Scientist: The target is the DNA polymerase beta domain protein region from Spirochaeta thermophila.

Its sequence is: MPSAIQRRSFGSLVIYSVDRTLIHRALDDYVKKLQQRPEVEAVVLFGSFNTDRFGVGSDVDILVVVRDTPVPFFDRSAHYRPEEFPVDIDVFVYTVEEVRRGQPLARTALEGGTVLWAREGMDVKALITG

The starting binder, a nanobody numbered sequentially along its chain, is: QVQLVESGGGSVQAGGSLRLSCAASGSTFSIHAMGWFRQAPGKEREGVAALIKRNGFTYYANSVKGRFTVSLDNAKNTVYLQMNSLKPEDTALYYCAALVSRKGNGYSAASFAYWGQGTQVTVSA

All structures and binding outcomes here are computational estimates, and none has been measured.

Is predicted binding lower or higher with isoleucine in place of the binder's Phe57?

Colleague: Essentially the same, so the starting design remains our baseline. In CDR2, Phe57 rests against the target's Phe46, Leu105 and Thr108, whereas isoleucine meets Phe92 and Leu105. This largely hydrophobic patch seems to accept a nonpolar side chain without needing an aromatic ring.

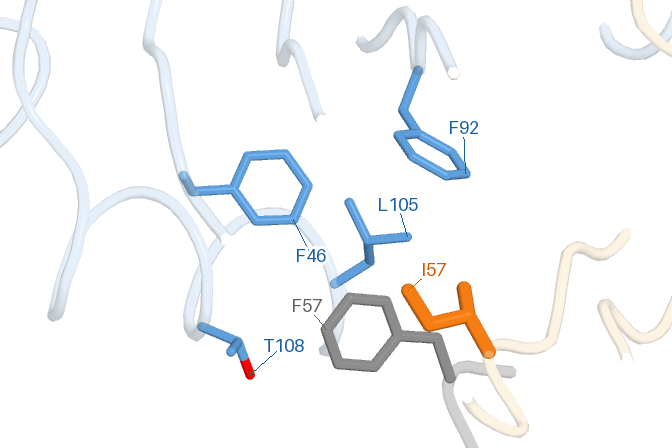
Isoleucine (orange) in place of the binder's Phe57 (gray), with target residues Phe46, Phe92, Leu105 and Thr108 in blue. These views use one predicted model apiece and draw its polar contacts as dashes; a bond that most other predictions lack is treated as absent in the text.

Scientist: How about leucine in place of the binder's Arg54: better, worse or equivalent?

Colleague: A worse binder, by prediction. This CDR2 arginine lies against the target's Asp59 and forms salt bridges with Asp59, Asp61 and Asp90. The mutant has no reliably modelled pose, but leucine cannot pair with carboxylates, so it probably leaves that acidic cluster poorly compensated.

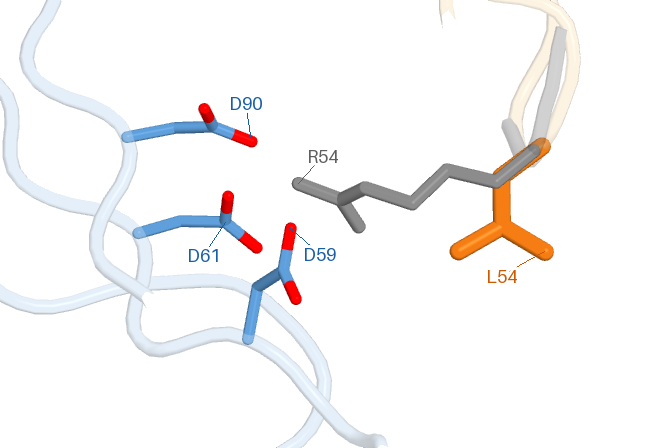
Leucine in place of Arg54, overlaid on the earlier design's pose, with target residues Asp59, Asp61 and Asp90.

Scientist: How does phenylalanine in place of the binder's Gly106 alter recognition of the target?

Colleague: Predicted recognition worsens sharply. Gly106, in CDR3, only grazes Ser77 and Ala78 on a target helix. The mutant cannot be placed with confidence, so the cause is uncertain. There may be no room for a ring, or the loop may need a backbone shape that glycine adopts most easily.

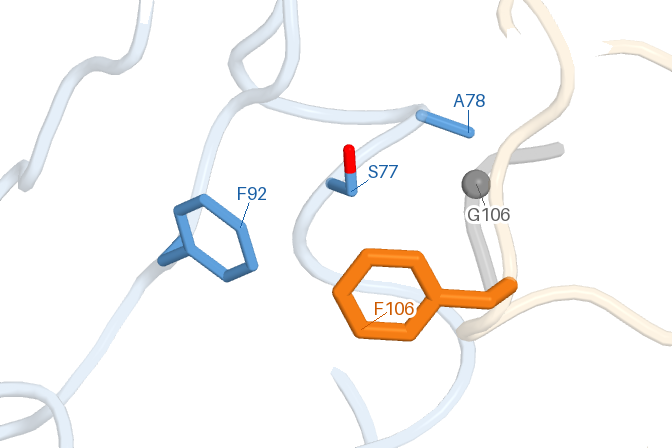
Phenylalanine in place of Gly106, with target residues Ser77, Ala78 and Phe92.

Scientist: With tryptophan in place of Gly106, is the mutant a poorer or a better binder than the baseline?

Colleague: It is predicted to be far poorer. Where glycine lightly touches the target's Ser77 and Ala78, tryptophan gives no dependable arrangement. Its larger ring would presumably face the same problems of space or loop shape.

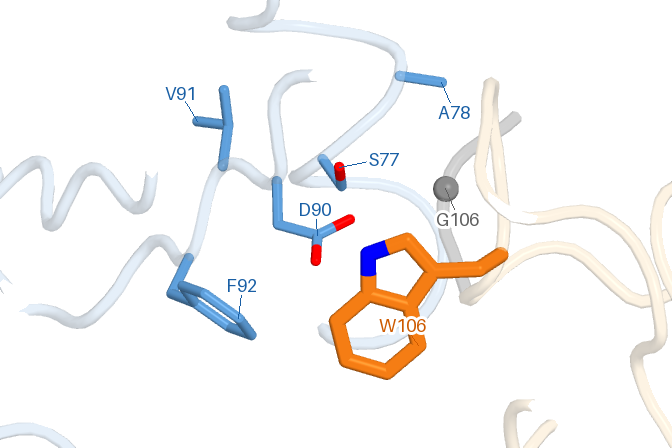
Tryptophan in place of Gly106, with target residues Ser77, Ala78, Asp90, Val91 and Phe92.

Scientist: What is your opinion of lysine in place of the binder's Ser108?

Colleague: I expect poorer binding from the predictions. Ser108, in CDR3, sits against the target's Asp75 and makes a backbone-to-backbone hydrogen bond with Phe74. Lysine could in principle pair with the aspartate, but no convincing pose emerges. A long side chain may interfere with the close approach of the backbones.

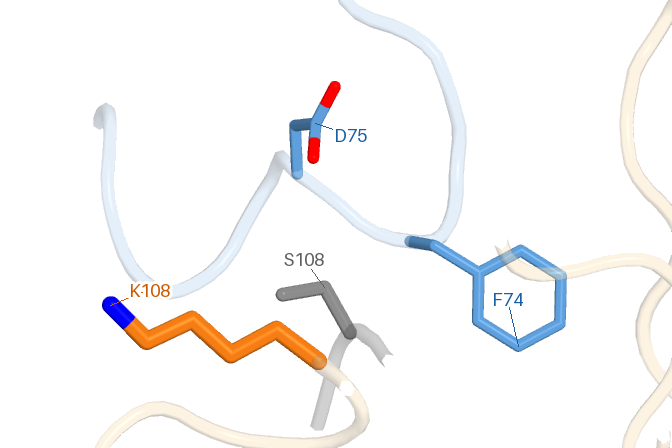
Lysine in place of Ser108, with target residues Phe74 and Asp75.

Scientist: Does modelled binding fall or rise with lysine in place of the binder's Gly106?

Colleague: It falls, though less steeply than with the rings. Glycine's light contact with the target's Ser77 and Ala78 again gives way to an uncertain pose. Lysine is flexible and charged, which suggests that the difficulty extends beyond aromatic bulk.

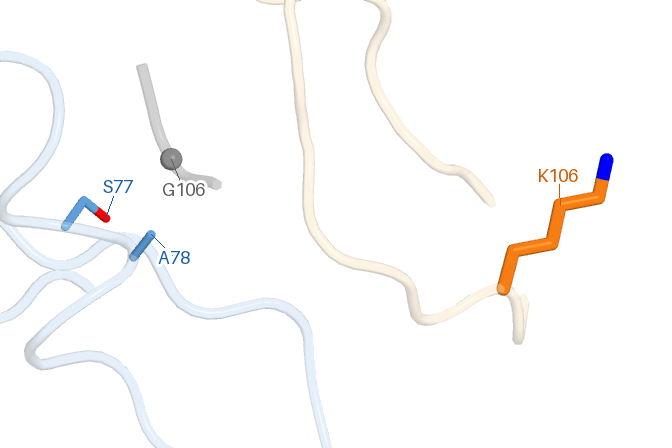
Lysine in place of Gly106, overlaid on the earlier design's pose, with target residues Ser77 and Ala78.

Scientist: How would you rate asparagine in place of the binder's Phe57?

Colleague: As a much worse binder, going by the predictions. Phenylalanine covers the target's Phe46, Leu105 and Thr108, while this mutant has no trustworthy placement. Since isoleucine is tolerated, the likely problem is putting a short, polar amide against a greasy surface.

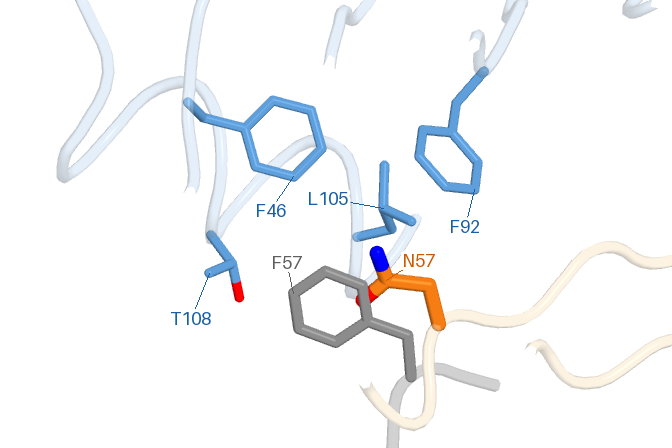
Asparagine in place of Phe57, with target residues Phe46, Phe92, Leu105 and Thr108.

Scientist: What happens to recognition with methionine in place of the binder's Gly106?

Colleague: It is computed to be far worse. There is no firm pose to compare with glycine's glancing contact at the target's Ser77 and Ala78. Aromatic, charged and flexible nonpolar replacements all lose ground, so glycine's small size or backbone freedom probably matters.

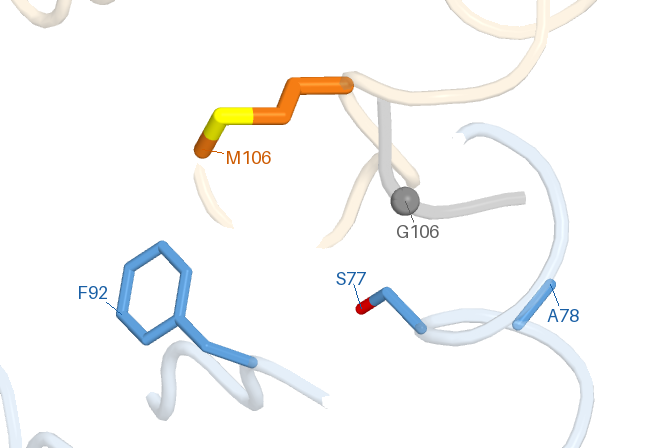
Methionine in place of Gly106, overlaid on the earlier design's pose, with target residues Ser77, Ala78 and Phe92.

Scientist: Is the nanobody with arginine in place of Lys53 a poorer or a better binder than the baseline?

Colleague: Better in the predictions, and this mutant becomes the baseline. Neither lysine nor arginine at this CDR2 position touches the target consistently, so the contacts do not explain the gain. Arginine keeps the positive charge and offers more hydrogen-bond donors, which might support the loop, but that is conjecture.

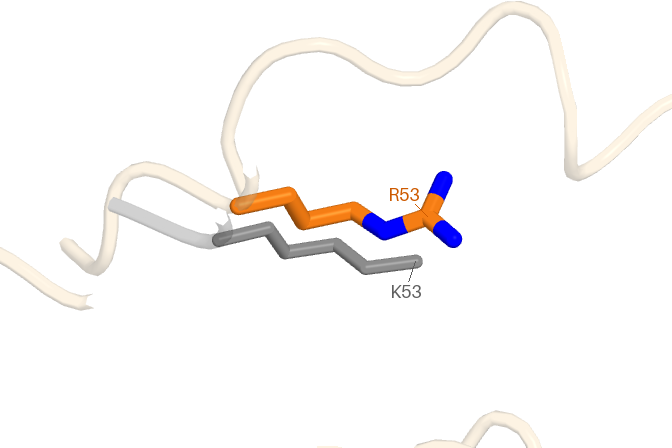
Arginine in place of Lys53, with no target residue near enough to be drawn.

Scientist: With Arg53 carried forward, what is your view of glutamate in place of the binder's Gly104?

Colleague: It is expected to bind more poorly. This CDR3 glycine brushes the target's Arg81, and glutamate only skims Ala78 and Arg81. Elsewhere, the binder's Tyr107 loses its hydrogen bond to the target's Asp90. The backbone bond with the target's Phe74 passes from the binder's Ser108 to Ala109, and the binder's Phe37 gains contact with Phe74. The loop appears to shift at a cost that the new contacts do not repay.

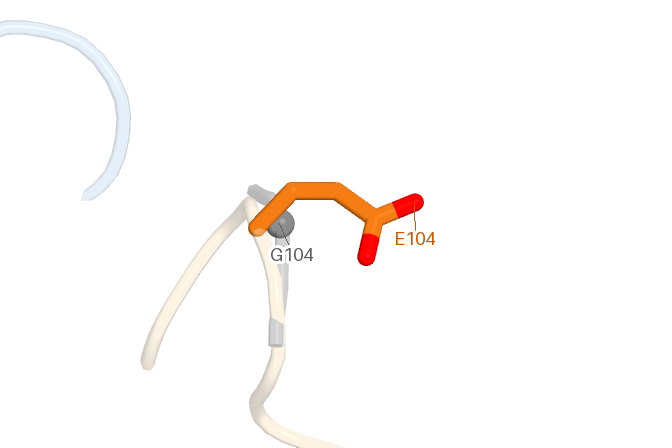
Glutamate in place of Gly104, with no target residue near enough to be drawn.

Scientist: Is predicted binding lower or higher with lysine in place of the binder's Arg54?

Colleague: Lower. Like arginine, lysine lies against the target's Asp59 and forms salt bridges with Asp59, Asp61 and Asp90, so the contacts alone do not account for it. Arginine's broad guanidinium group may span the carboxylates with better geometry. Positive charge alone seems insufficient.

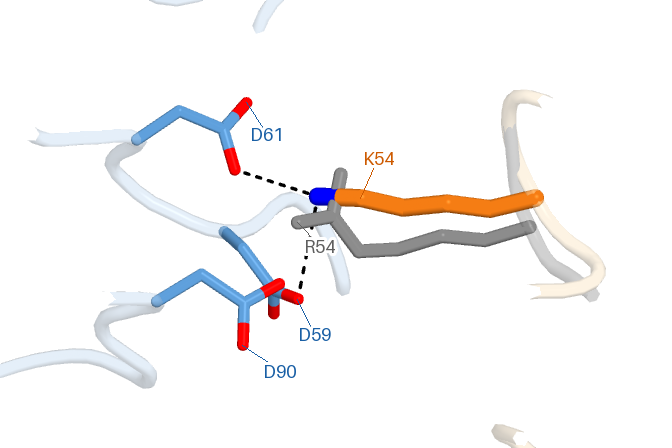
Lysine in place of Arg54, with target residues Asp59, Asp61 and Asp90.

Scientist: And leucine in place of the binder's Asn105: better, worse or equivalent?

Colleague: A worse binder, as modelled. In the baseline, this CDR3 asparagine just reaches the target's Ala78, and leucine makes only faint contact with Ser77, Ala78 and Arg81. The backbone bond to the target's Phe74 again moves from the binder's Ser108 to Ala109. The binder's Tyr59 and Asn62 also lose their packing against the target's Phe92 and Glu98, respectively. Leucine seems to bury little surface while unsettling the wider fit.

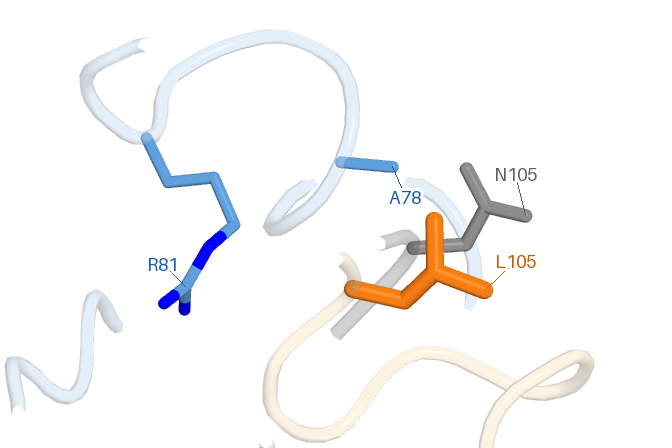
Leucine in place of Asn105, with target residues Ala78 and Arg81.

Scientist: How does lysine in place of the binder's Tyr107 affect recognition?

Colleague: Predicted recognition deteriorates greatly. This CDR3 tyrosine both leans on the target's Asp90 and hydrogen-bonds to it. Lysine offers a complementary charge, yet the mutant has no well-defined pose. With the binder's Arg54 and Arg102 already engaging Asp90, another cation may be less useful than a rigid ring carrying a hydroxyl.

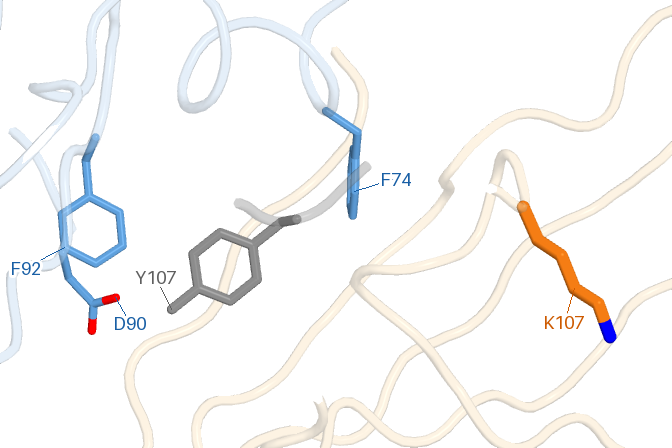
Lysine in place of Tyr107, overlaid on the earlier design's pose, with target residues Phe74, Asp90 and Phe92.

Scientist: Does leucine in place of the nanobody's Phe57 make a poorer or a better binder than the baseline?

Colleague: A better one by prediction, so Leu57 joins Arg53 in the baseline. In the Arg53 background, phenylalanine contacts the target's Phe46 and Leu105. Leucine keeps those partners and adds Thr108. Taken with isoleucine and asparagine, both assessed before Arg53 was added, this suggests that the patch needs a hydrophobic side chain and that shape refines the fit.

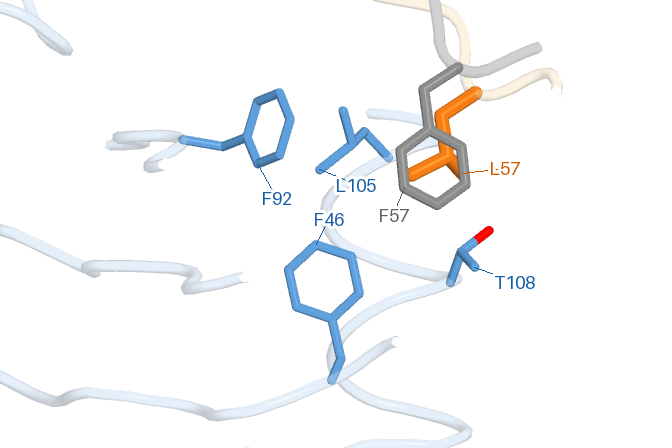
Leucine in place of Phe57, with target residues Phe46, Phe92, Leu105 and Thr108.

Scientist: Where do you stand on glycine in place of the binder's Arg102?

Colleague: Its computed binding is weaker. This CDR3 arginine forms salt bridges with the target's Asp59, Asp88 and Asp90, although it also lies near the positively charged Arg81. Glycine retains only a slight touch on Arg81. Losing the salt bridges apparently outweighs any relief from repulsion.

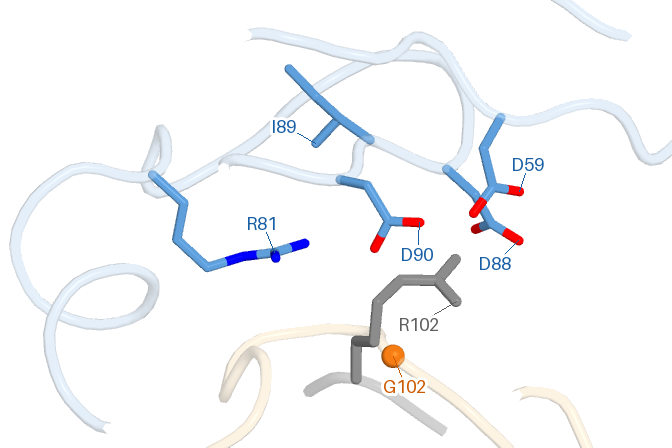
Glycine in place of Arg102, with target residues Asp59, Arg81, Asp88, Ile89 and Asp90.

Scientist: Is predicted binding lower or higher with methionine in place of the binder's Tyr59?

Colleague: Much higher, and the substitution enters the baseline. This CDR2 tyrosine nestles among the target's Phe73, Phe74 and Phe92 and hydrogen-bonds to the backbone of Phe73. Methionine meets the same rings without that bond. Meanwhile, the binder's Lys65 gains contact with the target's Gly102, while the binder's Arg102 loses its salt bridge to the target's Asp88 and the binder's Ser108 stops packing against the target's Asp75. Those changes do not obviously explain so large a gain. A flexible, nonpolar thioether may simply fit among the rings better than a rigid phenol.

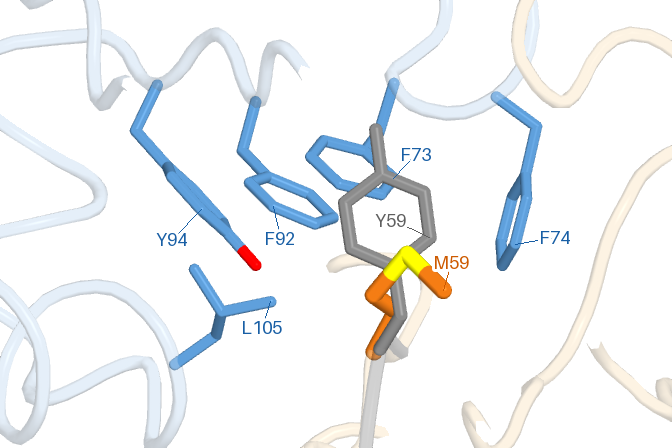
Methionine in place of Tyr59, with target residues Phe73, Phe74, Phe92, Tyr94 and Leu105.

Scientist: Which design comes out best overall?

Colleague: The one combining arginine in place of Lys53, leucine in place of Phe57 and methionine in place of Tyr59. It is predicted to bind far better than the starting nanobody, and its interface is modelled with confidence.

Its sequence is: QVQLVESGGGSVQAGGSLRLSCAASGSTFSIHAMGWFRQAPGKEREGVAALIRRNGLTMYANSVKGRFTVSLDNAKNTVYLQMNSLKPEDTALYYCAALVSRKGNGYSAASFAYWGQGTQVTVSA

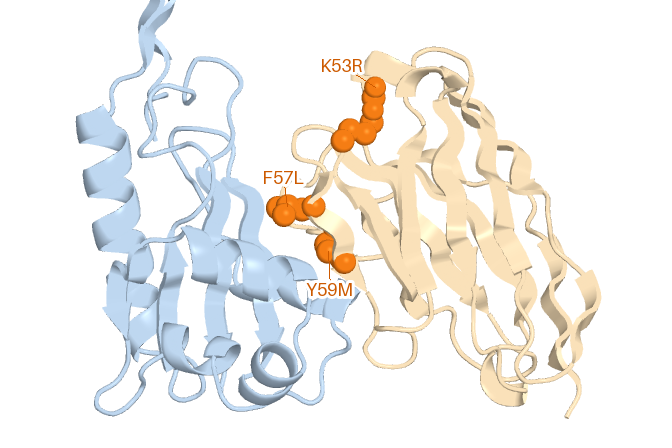
The whole final complex, with the target in pale blue, the binder in pale orange and the side chains that differ from the start as orange spheres.

Scientist: So what does this target want from a binder?

Colleague: The predictions favor nonpolar CDR2 side chains on its hydrophobic surface: Leu57 against the target's Phe46, Leu105 and Thr108, and Met59 among Phe73, Phe74 and Phe92. The binder's Ala50 and Ile52 add packing there, and its framework residues Tyr60, Asn62 and Lys65 reach the target's stretch from Glu98 to Pro104, though no substitution tests their importance.

At the target's acidic cluster of Asp59, Asp61 and Asp90, they favor arginines at binder positions 54 and 102, with Tyr107 supplying a hydrogen bond. Arginine is also preferred at 53, despite making no consistent contact. In CDR3, they favor keeping Gly104, Asn105, Gly106 and Ser108, whose backbone pairs with the target's Phe74.

They argue against enlarging those glycines, or putting leucine at 105 or a polar amide at 57. They also disfavor giving up either salt-bridging arginine, or using lysine at 54, 107 or 108 merely because a target aspartate is nearby.